# Substitutions in a nanobody against an antibiotic biosynthesis monooxygenase

The nanobody covers two helical stretches and the adjoining loops of an antibiotic biosynthesis monooxygenase from Paracoccaceae. This surface mixes alanine, proline and other nonpolar residues with several acidic side chains. All structures and binding outcomes here come from computation, and none has been measured.

Target sequence: MTFQLHIRTPKDIAQAARAEQRAQIVAAVDTHIEARARMLGYNSAVSCVSYRASKVQSWVDEAETFSAWRDSVWEALIALCAEPGDGEAPLPDAESVIAALPVWPG

Starting nanobody: QVQLVESGGGLVQAGGSLRLSCVVSGSIASNYIMGWYRQAPGKQRELVAAITSEGNTLYVDSVKGRFTISKDNAKKTVYLQMNSLKPEDTADYFCNLKDVRRPSEDVWGQGTQVTVSS

Structure prediction before any mutation:
């Protein structure tokens, strides 16, 4: 069986760097969302969303507001990071991206 | 049908300033992102700056502190104020409009050339 090394071209290097930047941005946005859930008094975003099934309407309302906001944050992130071409160009830093995302409505 | 028309490009000396305009014709979704992209010869088109329908702005590191994106909702126009221009800013500049819910169906302008001489 023939062993073959993967040769990294300048294009491969740029694409890998951009993929790493995207992963860092996604992690920072996830942290941002989790921080909002904790500010609202929940242990996690998943815990917050779980109150959609509550019998207490005010908890349902807050969970629905949070879920809608979280969805809008991810929609905006996908749109901001949508790219033309081969995906070689650098992305903005995570702090700049978070500053551009939809604000919490409360 | 939505169309974007850029203007304001030209030849400028290093250290100079230019202001690009992008006029939108047609209907715009309520939740959008408008951006300026640039493409130098032999390079990929890259984001320069973006502004959201809420007015939040985003810049790439290479232009922070030098470029300012802004909008005028009444005129349906987005601007890019480019100060302290460098030869490496030489590129075709393109306006882009994305509906946040359909970002793959974005709209591009035809571009405006910016040339910065040393």
């Amino acid at each position: 069986m023939t062993f073959q090394l993967h040769i990294r071209t300048p294009k491969d290097i740029a694409q890998a760097a951009r993929a790493e930047q995207r992963a860092q941005i996604v992690a920072a946005v996830d942290t941002h969302i989790e921080a909002r859930a904790r500010m609202l008094g929940y242990n996690s975003a998943v815990s917050c969303v779980s109150y959609r099934a509550s019998k207490v309407q005010s908890w349902v309302d807050e969970a629905e507001t949070f879920s809608a906001w979280r969805d809008s944050v991810w929609e905006a992130l996908i749109a901001l990071c949508a790219e033309p071409g081969d995906g070689e160009a650098p992305l903005p830093d995570a702090e700049s991206v978070i500053a551009a995302l939809p604000v919490w409505p409360g | 049908q939505v169309q974007l028309v850029e203007s304001g490009g030209g030849l400028v000396q290093a250290g100079g300033s230019l202001r690009l305009s992008c006029v939108v014709s047609g209907s715009i979704a309520s939740n959008y992102i408008m951006g300026w992209y640039r493409q130098a010869p032999g390079k990929q088109r890259e984001l320069v700056a973006a502004i959201t329908s809420e007015g939040n702005t985003l810049y790439v590191d290479s232009v922070k502190g030098r470029f300012t994106i802004s909008k005028d909702n009444a005129k349906k126009t987005v601007y890019l104020q480019m100060n302290s221009l460098k030869p490496e800013d030489t590129a075709d500049y393109f306006c882009n409009l994305k509906d946040v819910r359909r970002p793959s169906e974005d709209v591009w302008g035809q571009g405006t050339q910016v040339t910065v001489s040393s």

Residues are numbered sequentially along each chain, without an antibody numbering scheme. Every substitution is in the nanobody, and each round is compared with the parent, the best design so far.

## Round 1: I33M/L58W

Problem: I33 in CDR1 packs against target A79 and L80, and L58 in CDR2 against target P92, S96 and V97. What does I33M/L58W do?

Solution: It is predicted to weaken binding sharply, and no reliable pose emerges. Tryptophan may crowd the site, or flexible methionine may fit less snugly than isoleucine.

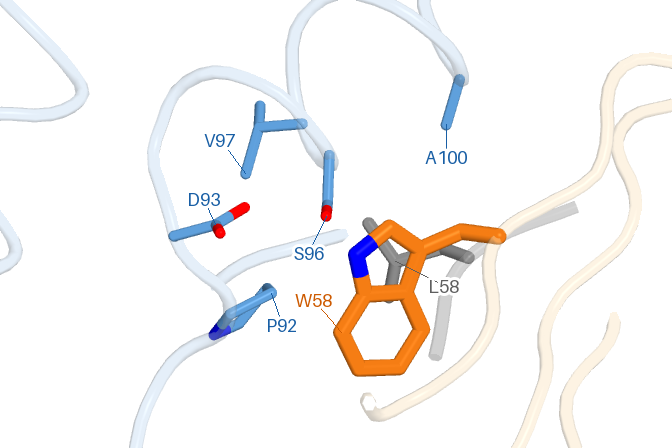
L58W near target P92, S96 and V97, with the old side chain gray, the new one orange and target residues blue. Each close-up shows one of several predicted models, with close polar atoms joined by dashes; only those that persist from model to model count as bonds in the text.

## Round 2: I33T/P103T

Problem: I33 and CDR3's P103 both rest on target A79. How does I33T/P103T fare?

Solution: The variant is far less likely to bind, by the model, which cannot place it with confidence. Two hydroxyls may suit this nonpolar spot poorly, and losing proline could loosen CDR3.

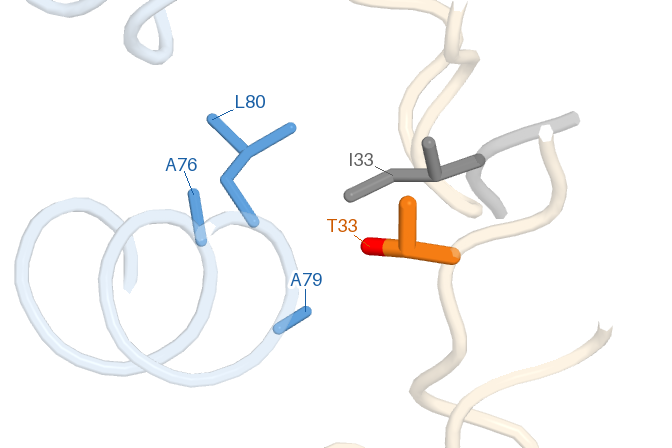
I33T beside target A76, A79 and L80.

## Round 3: T52P/N56S

Problem: In CDR2, T52 grazes target A100 and N56 lies against it. What follows from T52P/N56S?

Solution: Predicted binding weakens greatly, leaving the orientation uncertain. Proline could distort the loop, while serine has less reach than asparagine.

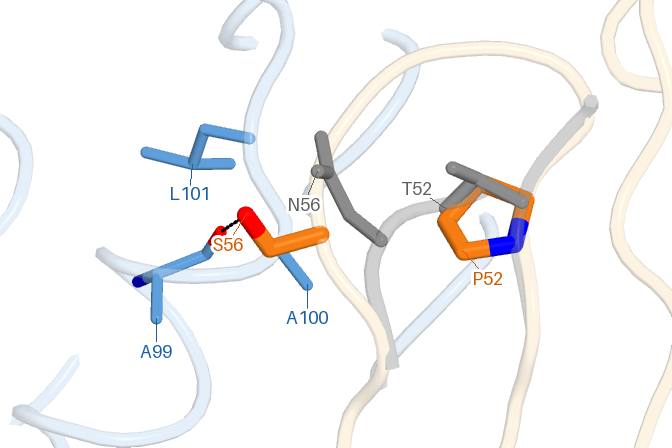
T52P/N56S with target A99, A100 and L101.

## Round 4: L58V/K98Y

Problem: L58 meets target P92, S96 and V97, while K98 in CDR3 lies along target A79 and A82. What is the effect of L58V/K98Y?

Solution: By the model, this pair is much less likely to bind. Without a dependable pose the cause is unclear, though a rigid ring may not fit where lysine's slender chain does.

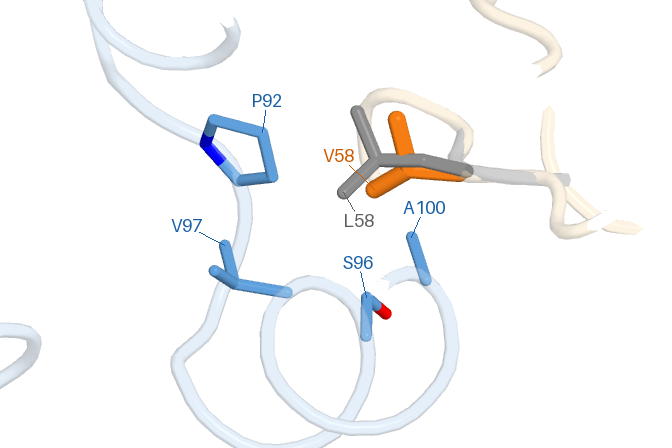
L58V, overlaid on the parent's pose, near target P92, S96 and V97.

## Round 5: N56R/L58A

Problem: N56 touches target A100, and L58 covers the target patch around P92. How does N56R/L58A compare?

Solution: A large weakening of binding is predicted, with no settled arrangement. Alanine's lone methyl group may leave the patch too bare, whatever arginine contributes.

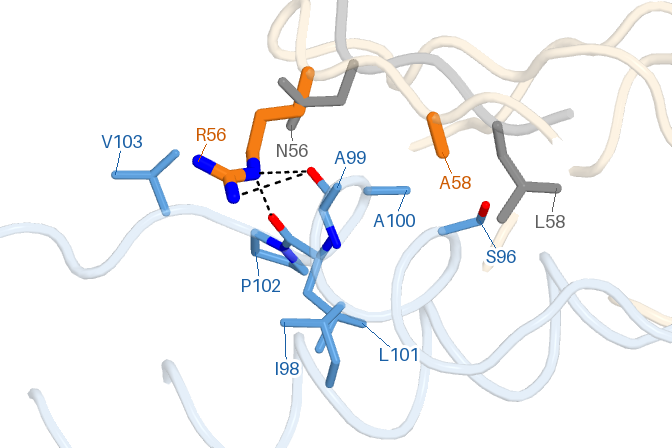
N56R/L58A near target S96, A100 and L101.

## Round 6: T57S/L58R

Problem: CDR2's T57 brushes target S96 and A100, next to L58 on target P92, S96 and V97. What happens with T57S/L58R?

Solution: The model rates it far less likely to bind and finds no convincing placement. Burying arginine's charge against proline and valine is plausibly costly.

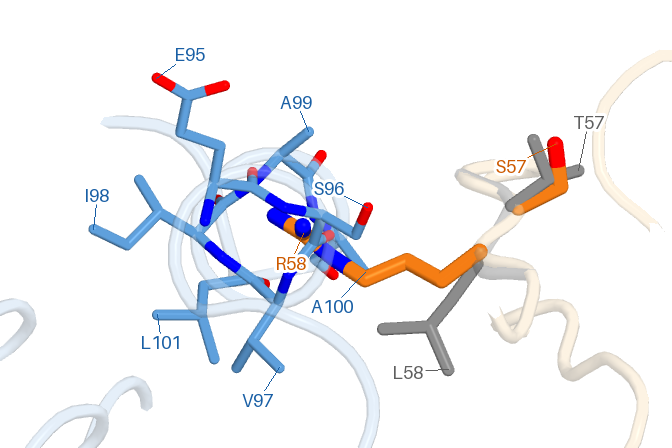
T57S/L58R, overlaid on the parent's pose, near target S96, V97 and A100.

## Round 7: P103G/S104Y

Problem: P103 contacts target A79, while its CDR3 neighbor S104 has no consistent partner. What does P103G/S104Y change?

Solution: It is predicted to weaken binding greatly, and the docking becomes uncertain. Glycine removes both proline's packing surface and its backbone restraint, which may explain the loss.

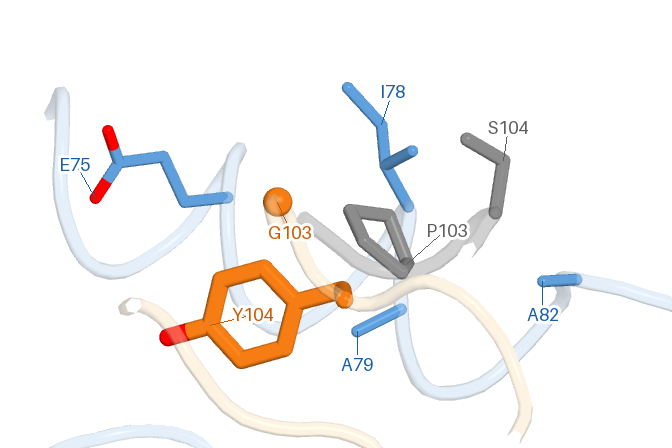
P103G/S104Y, overlaid on the parent's pose, near target I78, A79 and A82.

## Round 8: N56I/Y59F

Problem: N56 sits against target A100, and CDR2's Y59 skims target P92 and S96. How does the less polar N56I/Y59F perform?

Solution: This variant is much less likely to bind, by the model, and lacks a trustworthy pose. Both side chains lose their hydrogen-bonding groups, and added hydrophobicity apparently does not compensate.

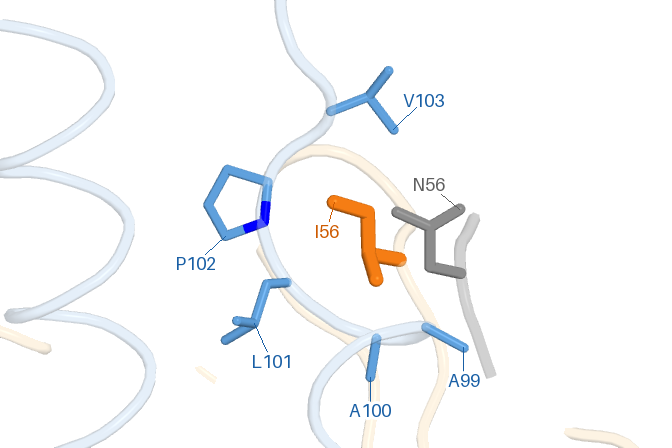
N56I near target A99, A100 and L101.

## Round 9: A50V/V100H

Problem: A50 in CDR2 just reaches target L80, and V100 in CDR3 leans on target E75. What comes of A50V/V100H?

Solution: Binding is predicted to weaken steeply, with no clear docking geometry. Both replacements are larger, so crowding at either site is possible.

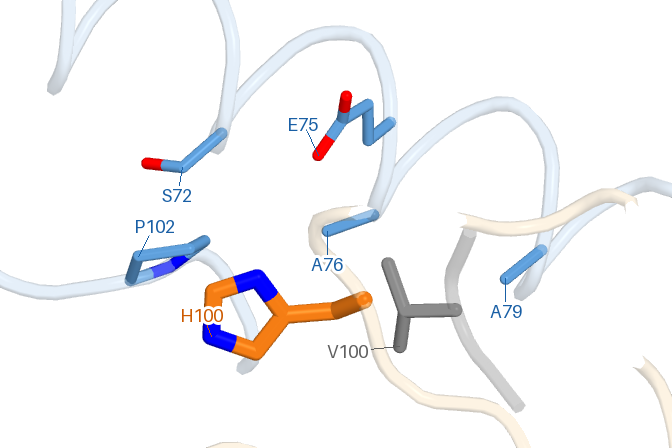
V100H near target E75, A76 and A79.

## Round 10: D99G/S104Y

Problem: Neither D99 nor S104 in CDR3 touches the target consistently. Does D99G/S104Y matter?

Solution: The model finds it far less likely to bind and cannot position it reliably. Direct contacts do not explain this, but the shape of CDR3 may change.

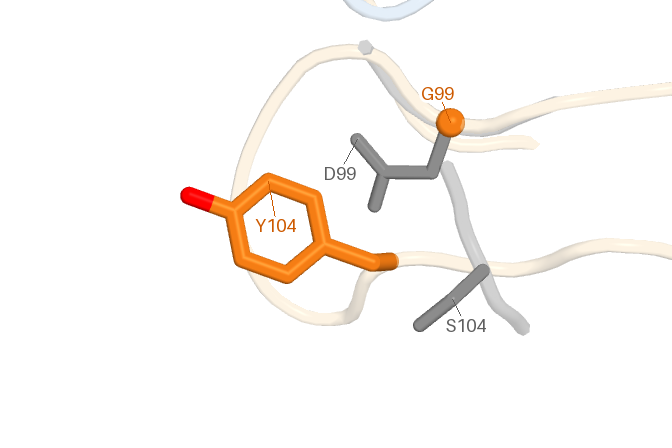
D99G/S104Y, overlaid on the parent's pose, with no target residue close enough to draw.

## Round 11: N56M/Y59N

Problem: N56 rests on target A100, and Y59 lightly touches target P92 and S96. What does N56M/Y59N bring?

Solution: It brings much weaker predicted binding and an unresolved pose. Methionine lacks asparagine's hydrogen-bond donor, though the change at 59 could also contribute.

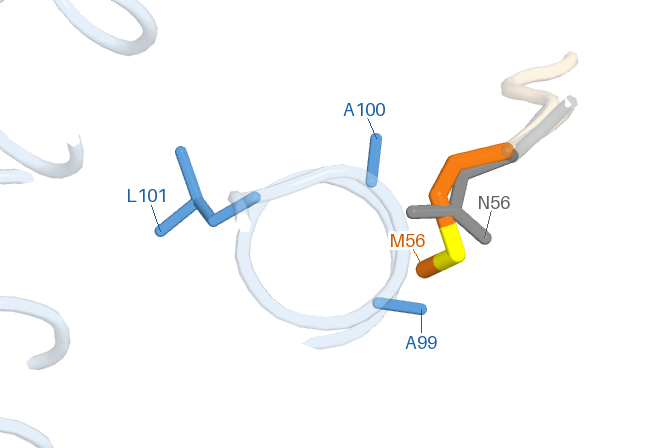
N56M, overlaid on the parent's pose, near target A99, A100 and L101.

## Round 12: I33V/E54Q

Problem: I33 covers target A79 and L80, while CDR2's E54 grazes target P102 and V103. How does the conservative I33V/E54Q fare?

Solution: It is far less likely to bind, by the model, and no firm placement appears. Even one lost carbon at 33 may loosen packing, but the lost charge at 54 cannot be excluded.

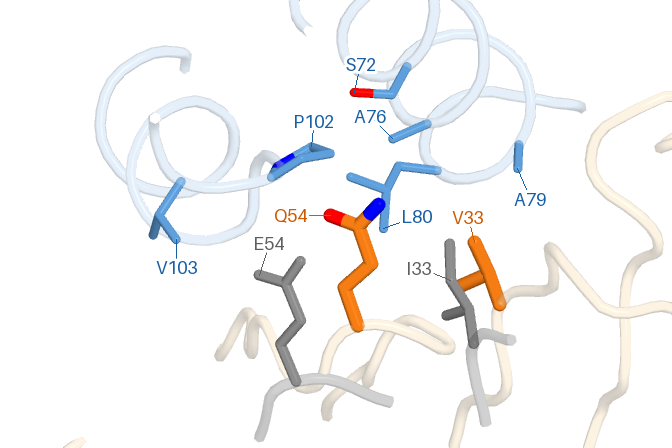
I33V/E54Q with target A79, L80, P102 and V103.

## Round 13: N56G/L58I

Problem: N56 contacts target A100, and L58 contacts target P92, S96 and V97. What is the result of N56G/L58I?

Solution: The pair is predicted to weaken binding severely, leaving the complex ill defined. Isoleucine stays nonpolar, so glycine's missing side chain and extra flexibility are plausible causes.

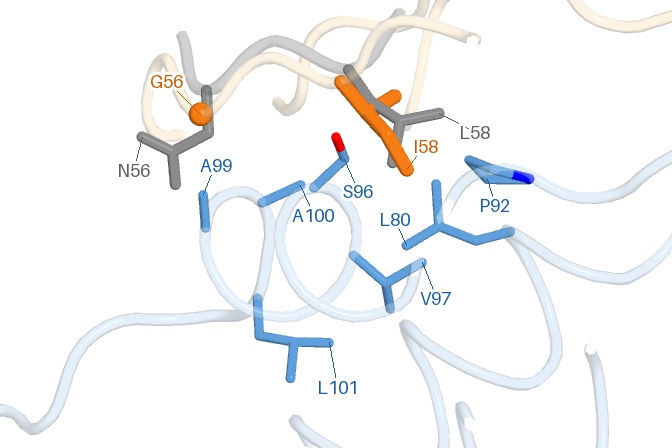
N56G/L58I near target L80, P92, S96 and A100.

## Round 14: N56T/L58G

Problem: N56 and L58 both lie on the target helix spanning S96 to A100. What does N56T/L58G do there?

Solution: By the model, the nanobody becomes much less likely to bind, with no dependable orientation. Glycine at 58 probably leaves a gap that a short threonine at 56 cannot offset.

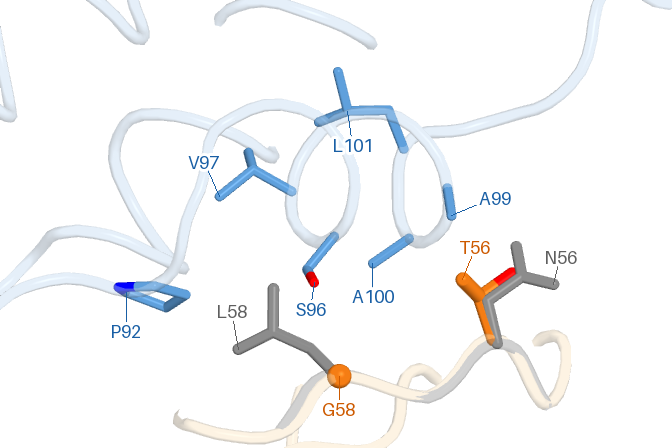
N56T/L58G, overlaid on the parent's pose, near target P92, S96 and A100.

## Round 15: I33T/L58F

Problem: I33 lies on target A79 and L80, and L58 on target P92, S96 and V97. How does I33T/L58F turn out?

Solution: Predicted binding is far weaker, and the pose is in doubt. Threonine reduces nonpolar contact, while phenylalanine may be too broad for its site.

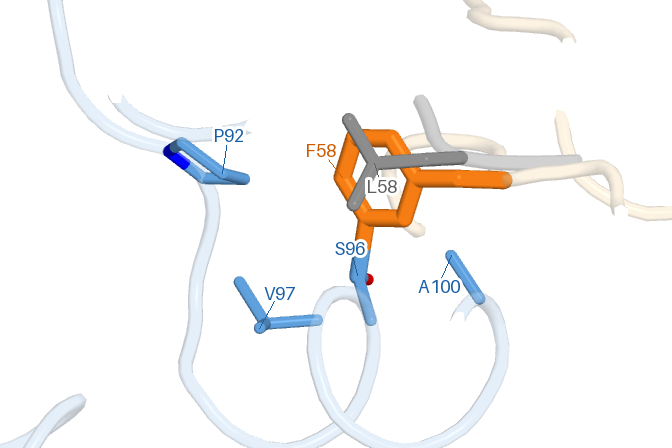
L58F beside target P92, S96 and V97.

## Round 16: I33T/R101K

Problem: I33 packs against target A79 and L80, and R101 in CDR3 forms a salt bridge with target E75. What about I33T/R101K?

Solution: The model makes this variant far less likely to bind and offers no credible pose. Lysine keeps the positive charge, so suspicion falls on I33T, which also appears in two earlier losses. The starting design remains the parent.

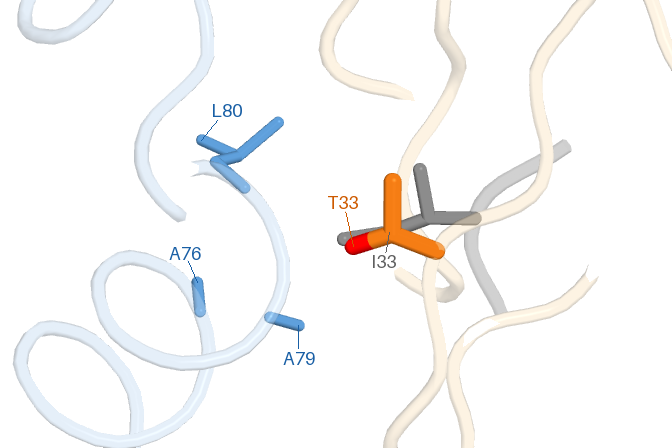
I33T facing target A76, A79 and L80.

## Round 17: N56R/L58V

Problem: N56 meets target A100, and L58 meets target P92, S96 and V97. What follows from N56R/L58V?

Solution: The pair is predicted to strengthen binding and becomes the new parent. R56 still packs against target A100 and adds hydrogen bonds to the backbone of target A100 and L101. V58 contacts target L80, P92 and S96. Elsewhere, framework Q44 loses hydrogen bonding to target D86.

Arginine's length and donor groups probably suit the exposed backbone where the helix ends. Round 5 differs only in having alanine at 58, so valine's extra bulk matters when R56 is present. Yet L58V also appears in round 4's loss, alongside K98Y, so neither substitution can take sole credit.

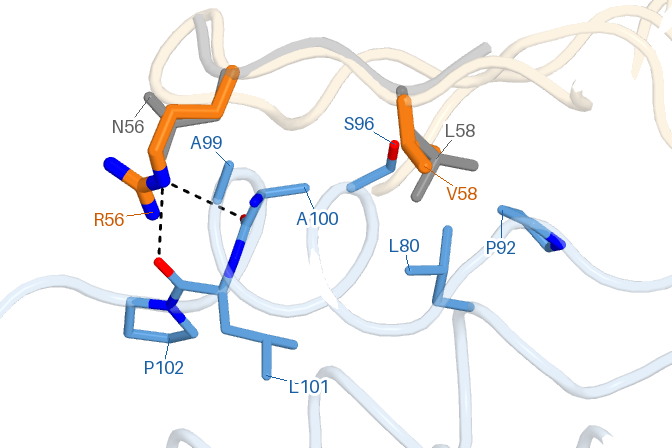
N56R/L58V with target L80, P92, S96, A100 and L101.

## Round 18: Y59S/R101K

Problem: In the new parent, Y59 grazes target P92 and R101 pairs with target E75. What does Y59S/R101K do?

Solution: The variant is more likely to bind, by the model, and both substitutions are kept. S59 still brushes target P92, and K101 preserves the salt bridge to target E75. These similar contacts do not explain the gain or show which substitution provides it. Lysine's tolerance here does fit the inference that I33T drives the loss in round 16.

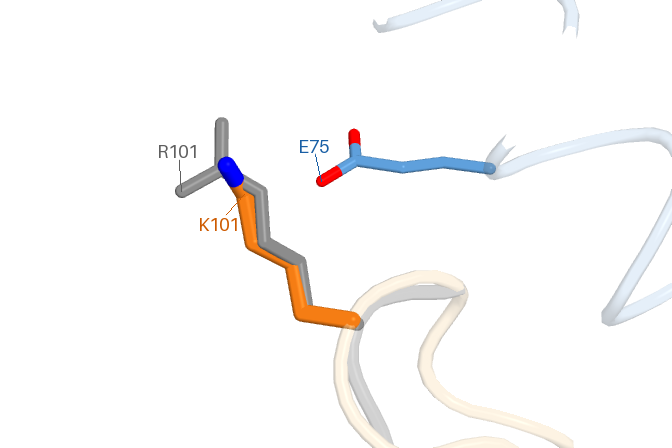
R101K with target E75.

## The resulting design

The best design carries N56R/L58V/Y59S/R101K. It is far more likely to bind than the starting nanobody, by the model, although confidence in its interface is only moderate.

Final nanobody: QVQLVESGGGLVQAGGSLRLSCVVSGSIASNYIMGWYRQAPGKQRELVAAITSEGRTVSVDSVKGRFTISKDNAKKTVYLQMNSLKPEDTADYFCNLKDVKRPSEDVWGQGTQVTVSS

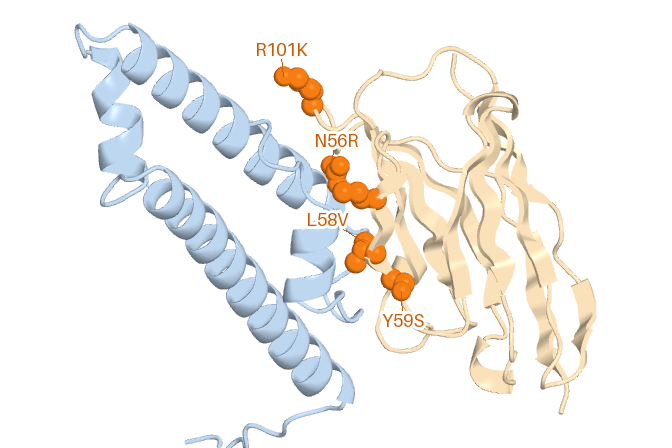
The whole final complex, with the target pale blue, the nanobody pale orange and the side chains that differ from the start as orange spheres.

## What does this target want from a binder?

The predictions favor close packing on the target's first contacted helix: I33 against A79 and L80, P103 against A79, and K98 against A79 and A82. They also favor a positive side chain at binder position 101 for target E75, with V100 packed alongside.

In CDR2, the preferred combination is a long hydrogen-bond donor, R56, reaching the backbone of target A100 and L101, and a compact nonpolar V58 on target L80, P92 and S96. Position 59 accepts a small serine in this setting.

The framework supplies further contacts, untested by substitution. Y37 and W108 pack against target P84, L47 and V60 against target P92, and Q44 against target D86 and E88. K64 forms a salt bridge with target D93 and a hydrogen bond with target S96, while binder D61 sits near D93 with a potentially repulsive like charge.

The predictions discourage replacing I33 or P103, placing tiny, aromatic or charged residues at 58, and using short or nonpolar replacements at 56. They also caution against altering CDR3 residues merely because they lack contacts. Every variant carries two substitutions relative to its parent, so these preferences are firmer for combinations than for single positions.